Researcher: The target is a Roadblock/LAMTOR2 domain-containing protein from Methylovulum: MYSILEDLNNACSNIEASALISTDGMVIASVLPKGMNEDTFGAVSAALNSVGIQSIRDLADGVLEQIMVKSSRNYILMTQAGEESVLTVIMKSHTELEHVISNVKNAVEKMLLVA

The starting antibody Fv is: VH: QVQLVQSGAEVKKPGASVKVSCKASGYTFTSNFIHWVRQAPGQGLEWMGYIFVDYSKAKYNEKFKGKATMTSDTSASTAYMELSSLRSDDTAVYYCARESYSHTFSLGYWGQGTTVTVSS VL: DIVMTQSPSTLSASVGDRVTITCKASQSISIALAWYQQKPGKAPKLLISDASKLQSGVPSRFSGSGSGTEFTLTISSLQPDDFATYFCQQTYTIPLTFGQGTKLEIK

Computed backbone of the complex, before any changes:
Amino acid sequence: MYSILEDLNNACSNIEASALISTDGMVIASVLPKGMNEDTFGAVSAALNSVGIQSIRDLADGVLEQIMVKSSRNYILMTQAGEESVLTVIMKSHTELEHVISNVKNAVEKMLLVA
Amino acid sequence: QVQLVQSGAEVKKPGASVKVSCKASGYTFTSNFIHWVRQAPGQGLEWMGYIFVDYSKAKYNEKFKGKATMTSDTSASTAYMELSSLRSDDTAVYYCARESYSHTFSLGYWGQGTTVTVSS
Amino acid sequence: DIVMTQSPSTLSASVGDRVTITCKASQSISIALAWYQQKPGKAPKLLISDASKLQSGVPSRFSGSGSGTEFTLTISSLQPDDFATYFCQQTYTIPLTFGQGTKLEIK
């Protein structure tokens, strides 16, 4: 898991932090900058994922694939990693978003293989 | 520098099997995925699947399930691909490859290829 | 499976020409496309990833563009060393799939 996250971050210079998080908020693996709270990362990711699943199901009769959160300075991309996990990345900006989405999708595929 | 060195050419009869090896060396990255790609004579490239060498876990292109079996030897940094019940249309060059550092699934490092010839 | 279709299948050109090879995907693949050069008897060489990102050591006369379903590889001034077969490959999802190839012949 860690090696897949490290390769992802190396392929995408725009990524500041990445983590694979269980739906209950446990951090399975992470590559975080110094000073970032891992437990907060896990808890926030699980909370957003839960609301995202409910929102798409209840408002649009759909299945959640991704959550995107944009601020003036940051971008958070959360991608479903099977039924029990989410891959959360924090980006410096929305630049090269398609490159990040592509690499994250492929990283999830690899994580599901080795899980 | 990344190197992928494959085993030598093989000539086989129909119904036999063959096992191709791919020894990886010289790399410093943290994941160890080896892809297999075939090229029939005068034809294009076909992705066969990939293997995580450390755990010997493989994902196959559905077209090659039952034909190809991918394994690894973690102590030797070597991936293997075995082709069973060989037929003449299995005649091809078989490449192992690794992903580039710049993008997953872009194949930046290739073995020299192993020619497998199946003839009566 | 995502079908990758290249055109033309064969291209004849002179040294110094600008050449363009196109690749179409059967569905949107965003920018997830790679280009390879293959010379006879050799393994493919990765030229471009993510539609436009030139690989280290690849001459700057090579460039790539496109997104979604349509992509191009351009050689701005053809050199004798560029005689080869070129393949596109989608890197969007498994099974990974290649175009059928474009053979570039230099007059």

Modeller: All structures and binding outcomes here are computed predictions, not measurements.

Researcher: With each chain numbered sequentially, H: and L: marking heavy and light, and target residues unprefixed, is H:lysine 59 to valine a downgrade?

Modeller: Yes, a large predicted downgrade. H:Lys59 in CDR-H2 rests against the target's Leu113, and valine may be too short to reach it, though the variant has no reliable pose to confirm this. The start remains our baseline.

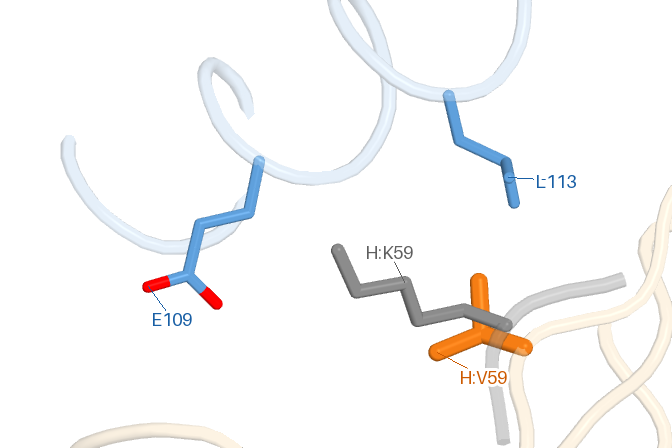
H:lysine 59 to valine near Glu109 and Leu113, with the old side chain gray, the new one orange and target residues blue. Only one of the repeated predictions is pictured each time, with dashes for its possible hydrogen bonds; the discussion ignores those that don't recur across predictions.

Researcher: How does affinity change with H:tyrosine 101 to tryptophan plus L:aspartate 50 to threonine?

Modeller: Predicted affinity falls sharply, so the baseline stays. H:Tyr101 in CDR-H3 only grazes Ala11, whereas L:Asp50 in CDR-L2 packs against His99 and hydrogen-bonds to it. Losing that polar partner could matter, but the mutations come together and the new contacts are uncertain.

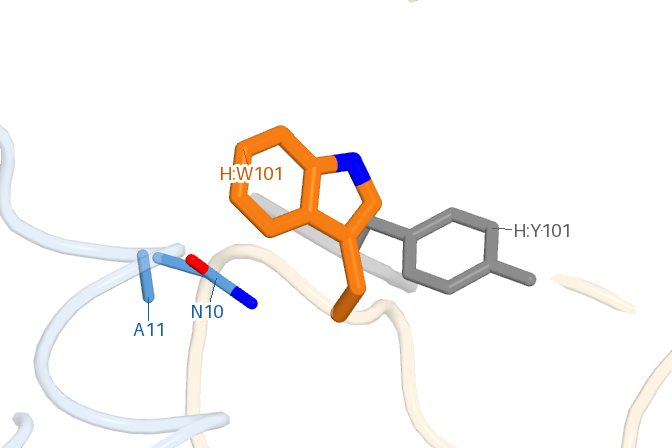
H:tyrosine 101 to tryptophan, overlaid on the earlier pose beside Asn10 and Ala11.

Researcher: Does H:histidine 103 to serine with L:isoleucine 94 to leucine outperform the baseline?

Modeller: It is predicted to, and becomes the baseline. In CDR-H3, H:Ser103 keeps histidine's faint contacts with Ala11 and Asn103 but drops His99. In CDR-L3, L:Leu94 lies against Glu109 as isoleucine does.

Elsewhere, hydrogen bonds form from the H:Ser31 backbone to Asp7 and from H:Thr104 to Asn103, and H:Tyr50 meets Lys110. H:Lys57 loses its packing on Leu113, and L:Lys53 its salt bridge to Glu96. The smaller serine may let the loops resettle, but neither mutation can take sole credit.

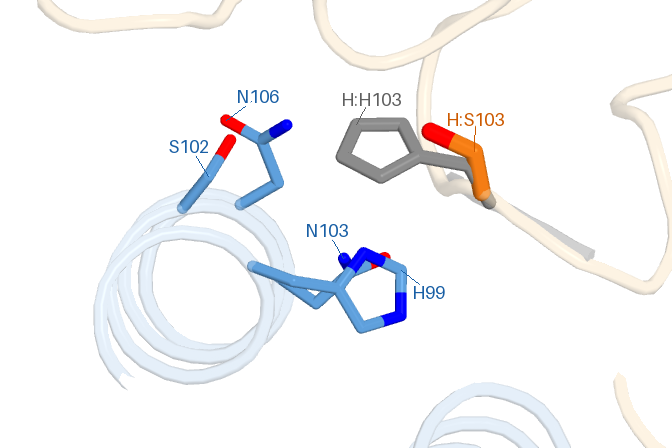
H:histidine 103 to serine, with His99, Ser102, Asn103 and Asn106.

Researcher: Does H:phenylalanine 33 to leucine plus H:serine 103 to leucine improve binding?

Modeller: No, predicted binding is far worse, and neither is kept. The H:Phe33 ring in CDR-H1 sits against Ile4 and Lys110, while H:Ser103 hardly reaches the target. No dependable pose emerges, so lost aromatic packing and crowding by H:Leu103 are both only possibilities.

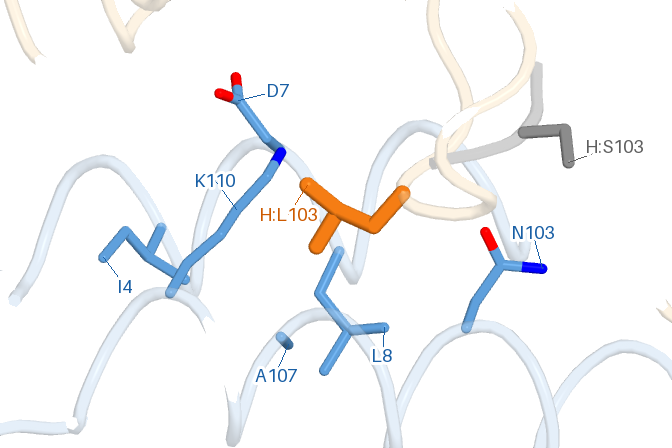
H:serine 103 to leucine, overlaid on the earlier pose among Ile4, Asp7, Leu8, Asn103, Ala107 and Lys110.

Researcher: H:serine 31 to leucine with H:tyrosine 55 to tryptophan: good idea or bad for binding?

Modeller: Bad; modelled binding drops steeply, and the baseline stands. H:Ser31 in CDR-H1 touches Ser3 and hydrogen-bonds to Asp7 through both backbone and side chain. H:Tyr55 in CDR-H2 leans on Val114. Leucine removes a hydroxyl and both replacements add bulk, but without a trustworthy pose the cause stays open.

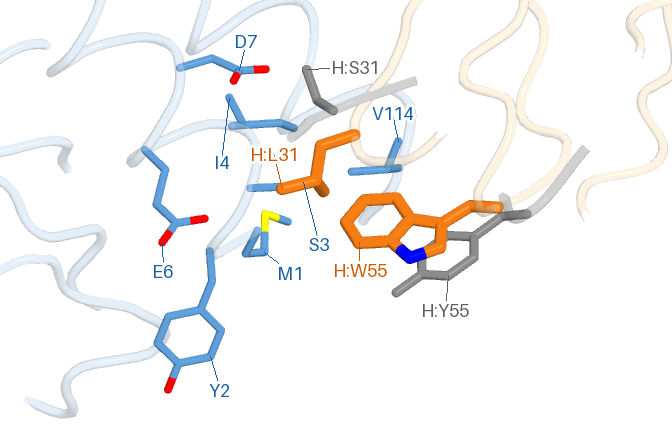
H:serine 31 to leucine and H:tyrosine 55 to tryptophan, overlaid on the earlier pose near Ser3, Asp7 and Val114.

Researcher: Should the next step, H:threonine 104 to isoleucine, be considered a downgrade?

Modeller: No, it is a predicted upgrade and the new baseline. H:Thr104 in CDR-H3 hydrogen-bonds to Asn103 and Asn106. Isoleucine bonds to both through its backbone while packing against Leu8, Asn106, Ala107 and Lys110. This suggests that the helical surface here rewards a larger nonpolar side chain more than a hydroxyl.

Meanwhile, H:Ser31 trades its Asp7 bonds for a backbone bond to Ser3, H:Phe33 reaches Val114, and H:Lys57 bonds to the Leu113 backbone.

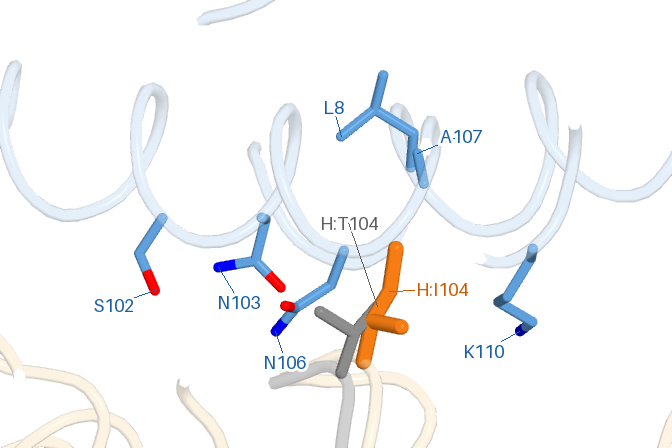
H:threonine 104 to isoleucine, with Leu8, Asn103, Asn106, Ala107 and Lys110.

Researcher: Describe the change in affinity from H:tyrosine 55 to histidine.

Modeller: Predicted affinity holds steady, and the baseline keeps tyrosine. H:Tyr55 now only brushes Val114, and histidine makes no lasting contact. The H:Lys57 bond to the Leu113 backbone also goes, so neither contact seems to contribute much.

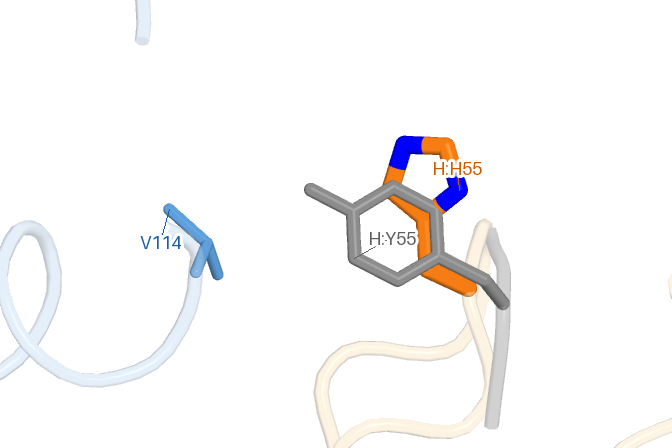
H:tyrosine 55 to histidine beside Val114.

Researcher: Is it fair to say that H:tyrosine 50 to methionine with L:leucine 94 to arginine outperforms the baseline?

Modeller: No, it is predicted to underperform badly, and both are dropped. H:Tyr50 in CDR-H2 lies across Lys110 and Leu113, and L:Leu94 meets Glu109. Arginine might look like a partner for that glutamate, but no credible pose supports the pairing. Losing the flat ring or accommodating a long charged side chain could each be costly.

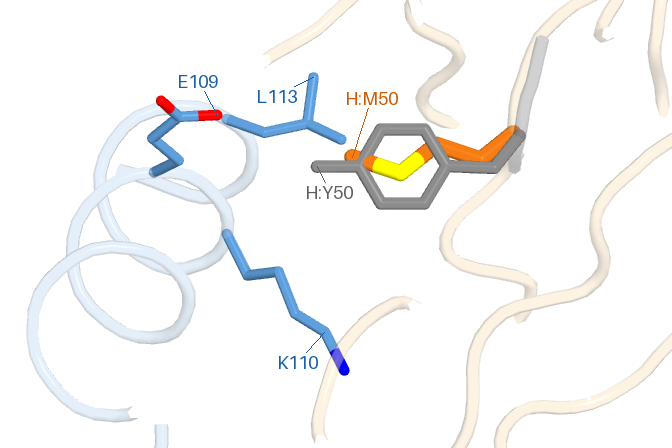
H:tyrosine 50 to methionine, with Glu109, Lys110 and Leu113.

Researcher: Does H:glutamate 99 to arginine plus H:tyrosine 101 to phenylalanine improve binding?

Modeller: No, computed binding is much worse, so the baseline holds. H:Glu99 in CDR-H3 forms a salt bridge with Lys110, while H:Tyr101 skims Asp7, Asn10 and Ala11. Placing a positive charge opposite lysine is the likelier problem, although it is not tested alone and the variant's placement is uncertain.

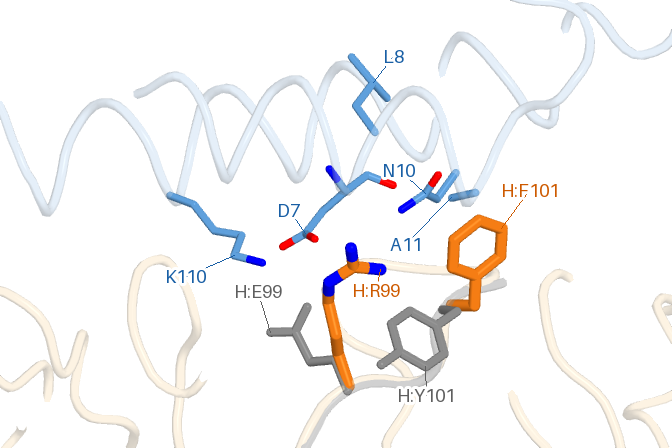
H:glutamate 99 to arginine and H:tyrosine 101 to phenylalanine, overlaid on the earlier pose near Asp7, Asn10, Ala11 and Lys110.

Researcher: H:phenylalanine 52 to tyrosine with H:tyrosine 55 to glutamate: good idea or bad?

Modeller: Good; predicted affinity rises, and both enter the baseline. H:Tyr52 in CDR-H2 preserves the ring's contact with Val114, while H:Glu55 gives up a marginal touch there and finds no steady partner. H:Lys57 shifts a hydrogen bond from the backbone of Leu113 to that of Val114. These small changes do not clearly explain the gain.

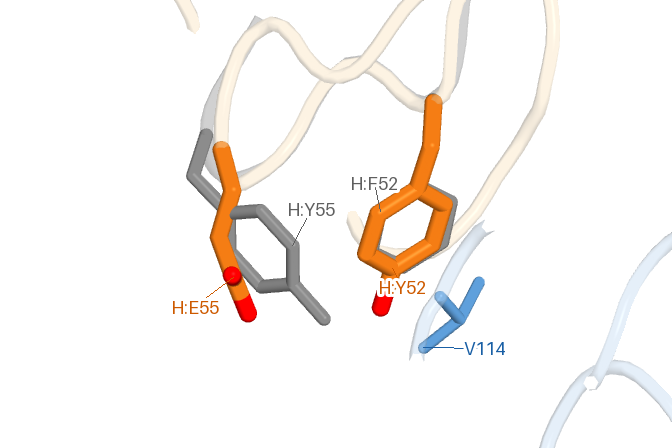
H:phenylalanine 52 to tyrosine and H:tyrosine 55 to glutamate, with Val114.

Researcher: Is H:tyrosine 101 to proline a downgrade?

Modeller: No, essentially a lateral move in predicted binding, so tyrosine stays. It grazes Asn10 and Ala11, and proline touches these and Asp7 just as lightly. The ring appears dispensable, which strengthens the suspicion that charge reversal spoils the earlier H:Arg99 variant.

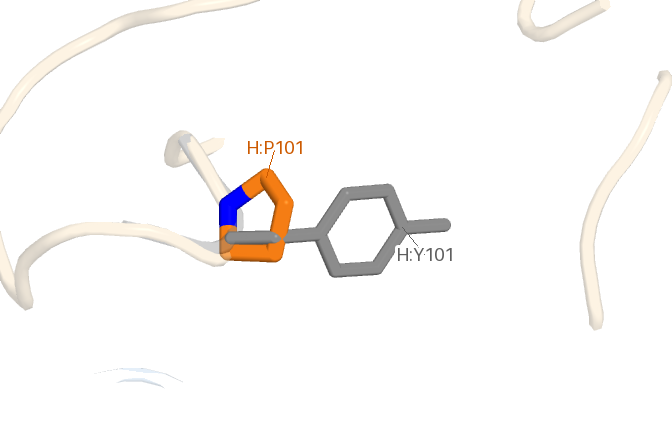
H:tyrosine 101 to proline, with no target residue close enough to draw.

Researcher: What happens to affinity with H:serine 31 to leucine plus H:tyrosine 52 to isoleucine?

Modeller: Predicted affinity falls a long way, and neither is carried forward. H:Leu31 replaces the backbone bond to Ser3 with packing against Tyr2 and Ser3, and H:Ile52 touches Leu113 as well as Val114. H:Phe33 leaves Val114 and gains Ser3 and Asp7, H:Glu55 meets Val114, and H:Lys57 loses its bonds to the Val114 and Ala115 backbones. The added packing may fail to repay the lost hydrogen bonds.

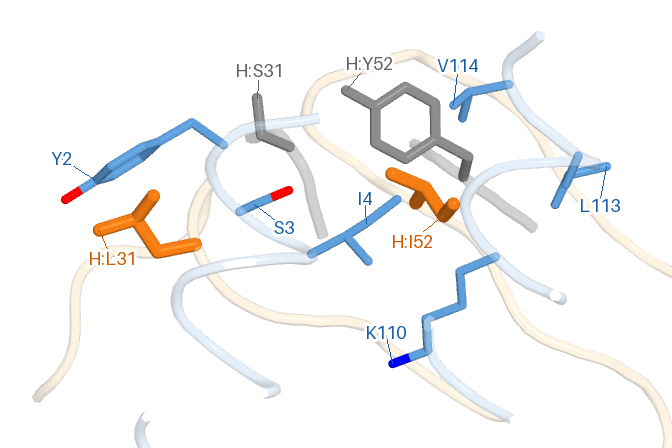
H:serine 31 to leucine and H:tyrosine 52 to isoleucine, with Tyr2, Ser3, Leu113 and Val114.

Researcher: Does H:tyrosine 50 to aspartate outperform the baseline?

Modeller: No, its expected binding is far weaker, so the baseline is unchanged. Tyrosine covers Leu113 and Lys110, whereas the variant has no convincing pose. Aspartate's charge could suit lysine, but this single mutation suggests that broad ring packing matters more, consistent with the earlier methionine step.

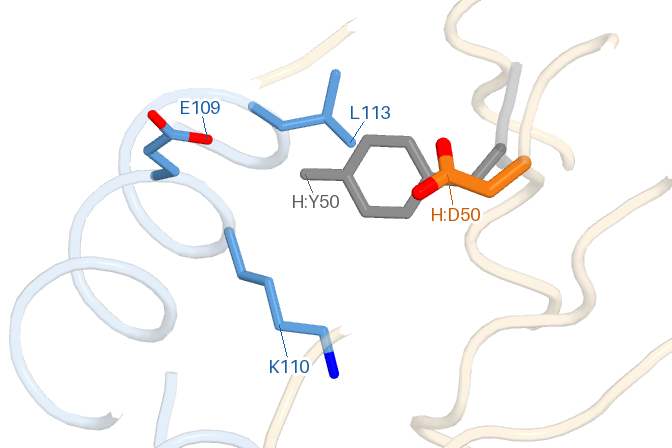
H:tyrosine 50 to aspartate near Glu109, Lys110 and Leu113.

Researcher: Does H:phenylalanine 33 to valine with L:alanine 32 to leucine improve binding?

Modeller: No, modelled binding is far worse, and neither is kept. H:Phe33 spans Ile4, Lys110 and Val114, while L:Ala32 in CDR-L1 just reaches Ser102. Valine may leave a gap, or leucine may crowd the helix; the complex is too uncertain to tell.

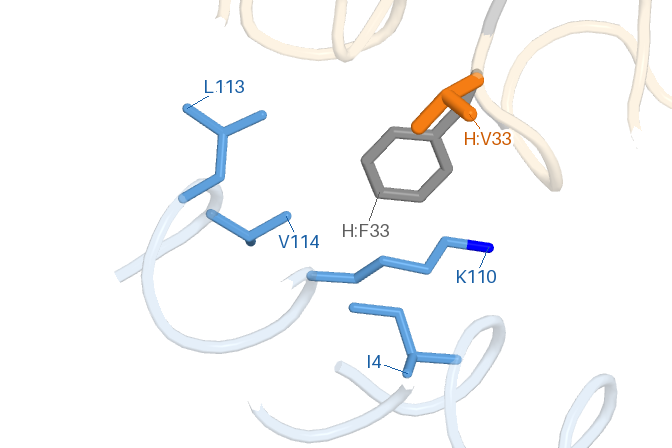
H:phenylalanine 33 to valine, overlaid on the earlier pose with Ile4, Lys110, Leu113 and Val114.

Researcher: Which design is best overall?

Modeller: The one carrying H:Tyr52, H:Glu55, H:Ser103, H:Ile104 and L:Leu94, which has a confidently modelled interface and far better predicted binding than the start: VH: QVQLVQSGAEVKKPGASVKVSCKASGYTFTSNFIHWVRQAPGQGLEWMGYIYVDESKAKYNEKFKGKATMTSDTSASTAYMELSSLRSDDTAVYYCARESYSSIFSLGYWGQGTTVTVSS VL: DIVMTQSPSTLSASVGDRVTITCKASQSISIALAWYQQKPGKAPKLLISDASKLQSGVPSRFSGSGSGTEFTLTISSLQPDDFATYFCQQTYTLPLTFGQGTKLEIK

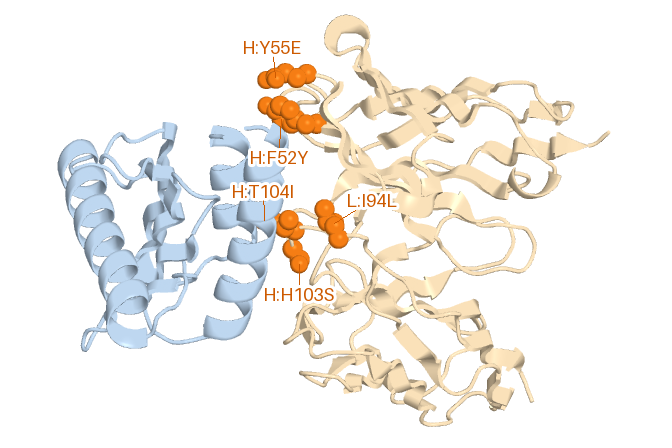
The whole final complex, with the target pale blue, the binder pale orange and side chains that differ from the start as orange spheres.

Researcher: What does this target want from a binder?

Modeller: The predictions favor surrounding Lys110 with nonpolar H:Ile104, aromatic rings at H:Phe33, H:Tyr50 and H:Phe105, and a negative charge at H:Glu99. Around Leu113 and Val114, they favor a ring at H:Tyr52 and long side chains at H:Lys57 and H:Lys59, with H:Lys57 bonding to the target backbone. The favored light chain offers polar L:Asp50 to His99 and Asn103, and aliphatic L:Leu94 to Glu109.

Single mutations support H:Ile104, H:Tyr50 and H:Lys59 most directly; the rest relies on paired mutations or contacts alone. Heavy-chain positions 55 and 101 tolerate some variety. The predictions argue against shrinking the packing rings, shortening H:Lys59 or reversing the charge facing Lys110, and more tentatively against putting leucine in place of the small H:Ser31, H:Ser103 or L:Ala32.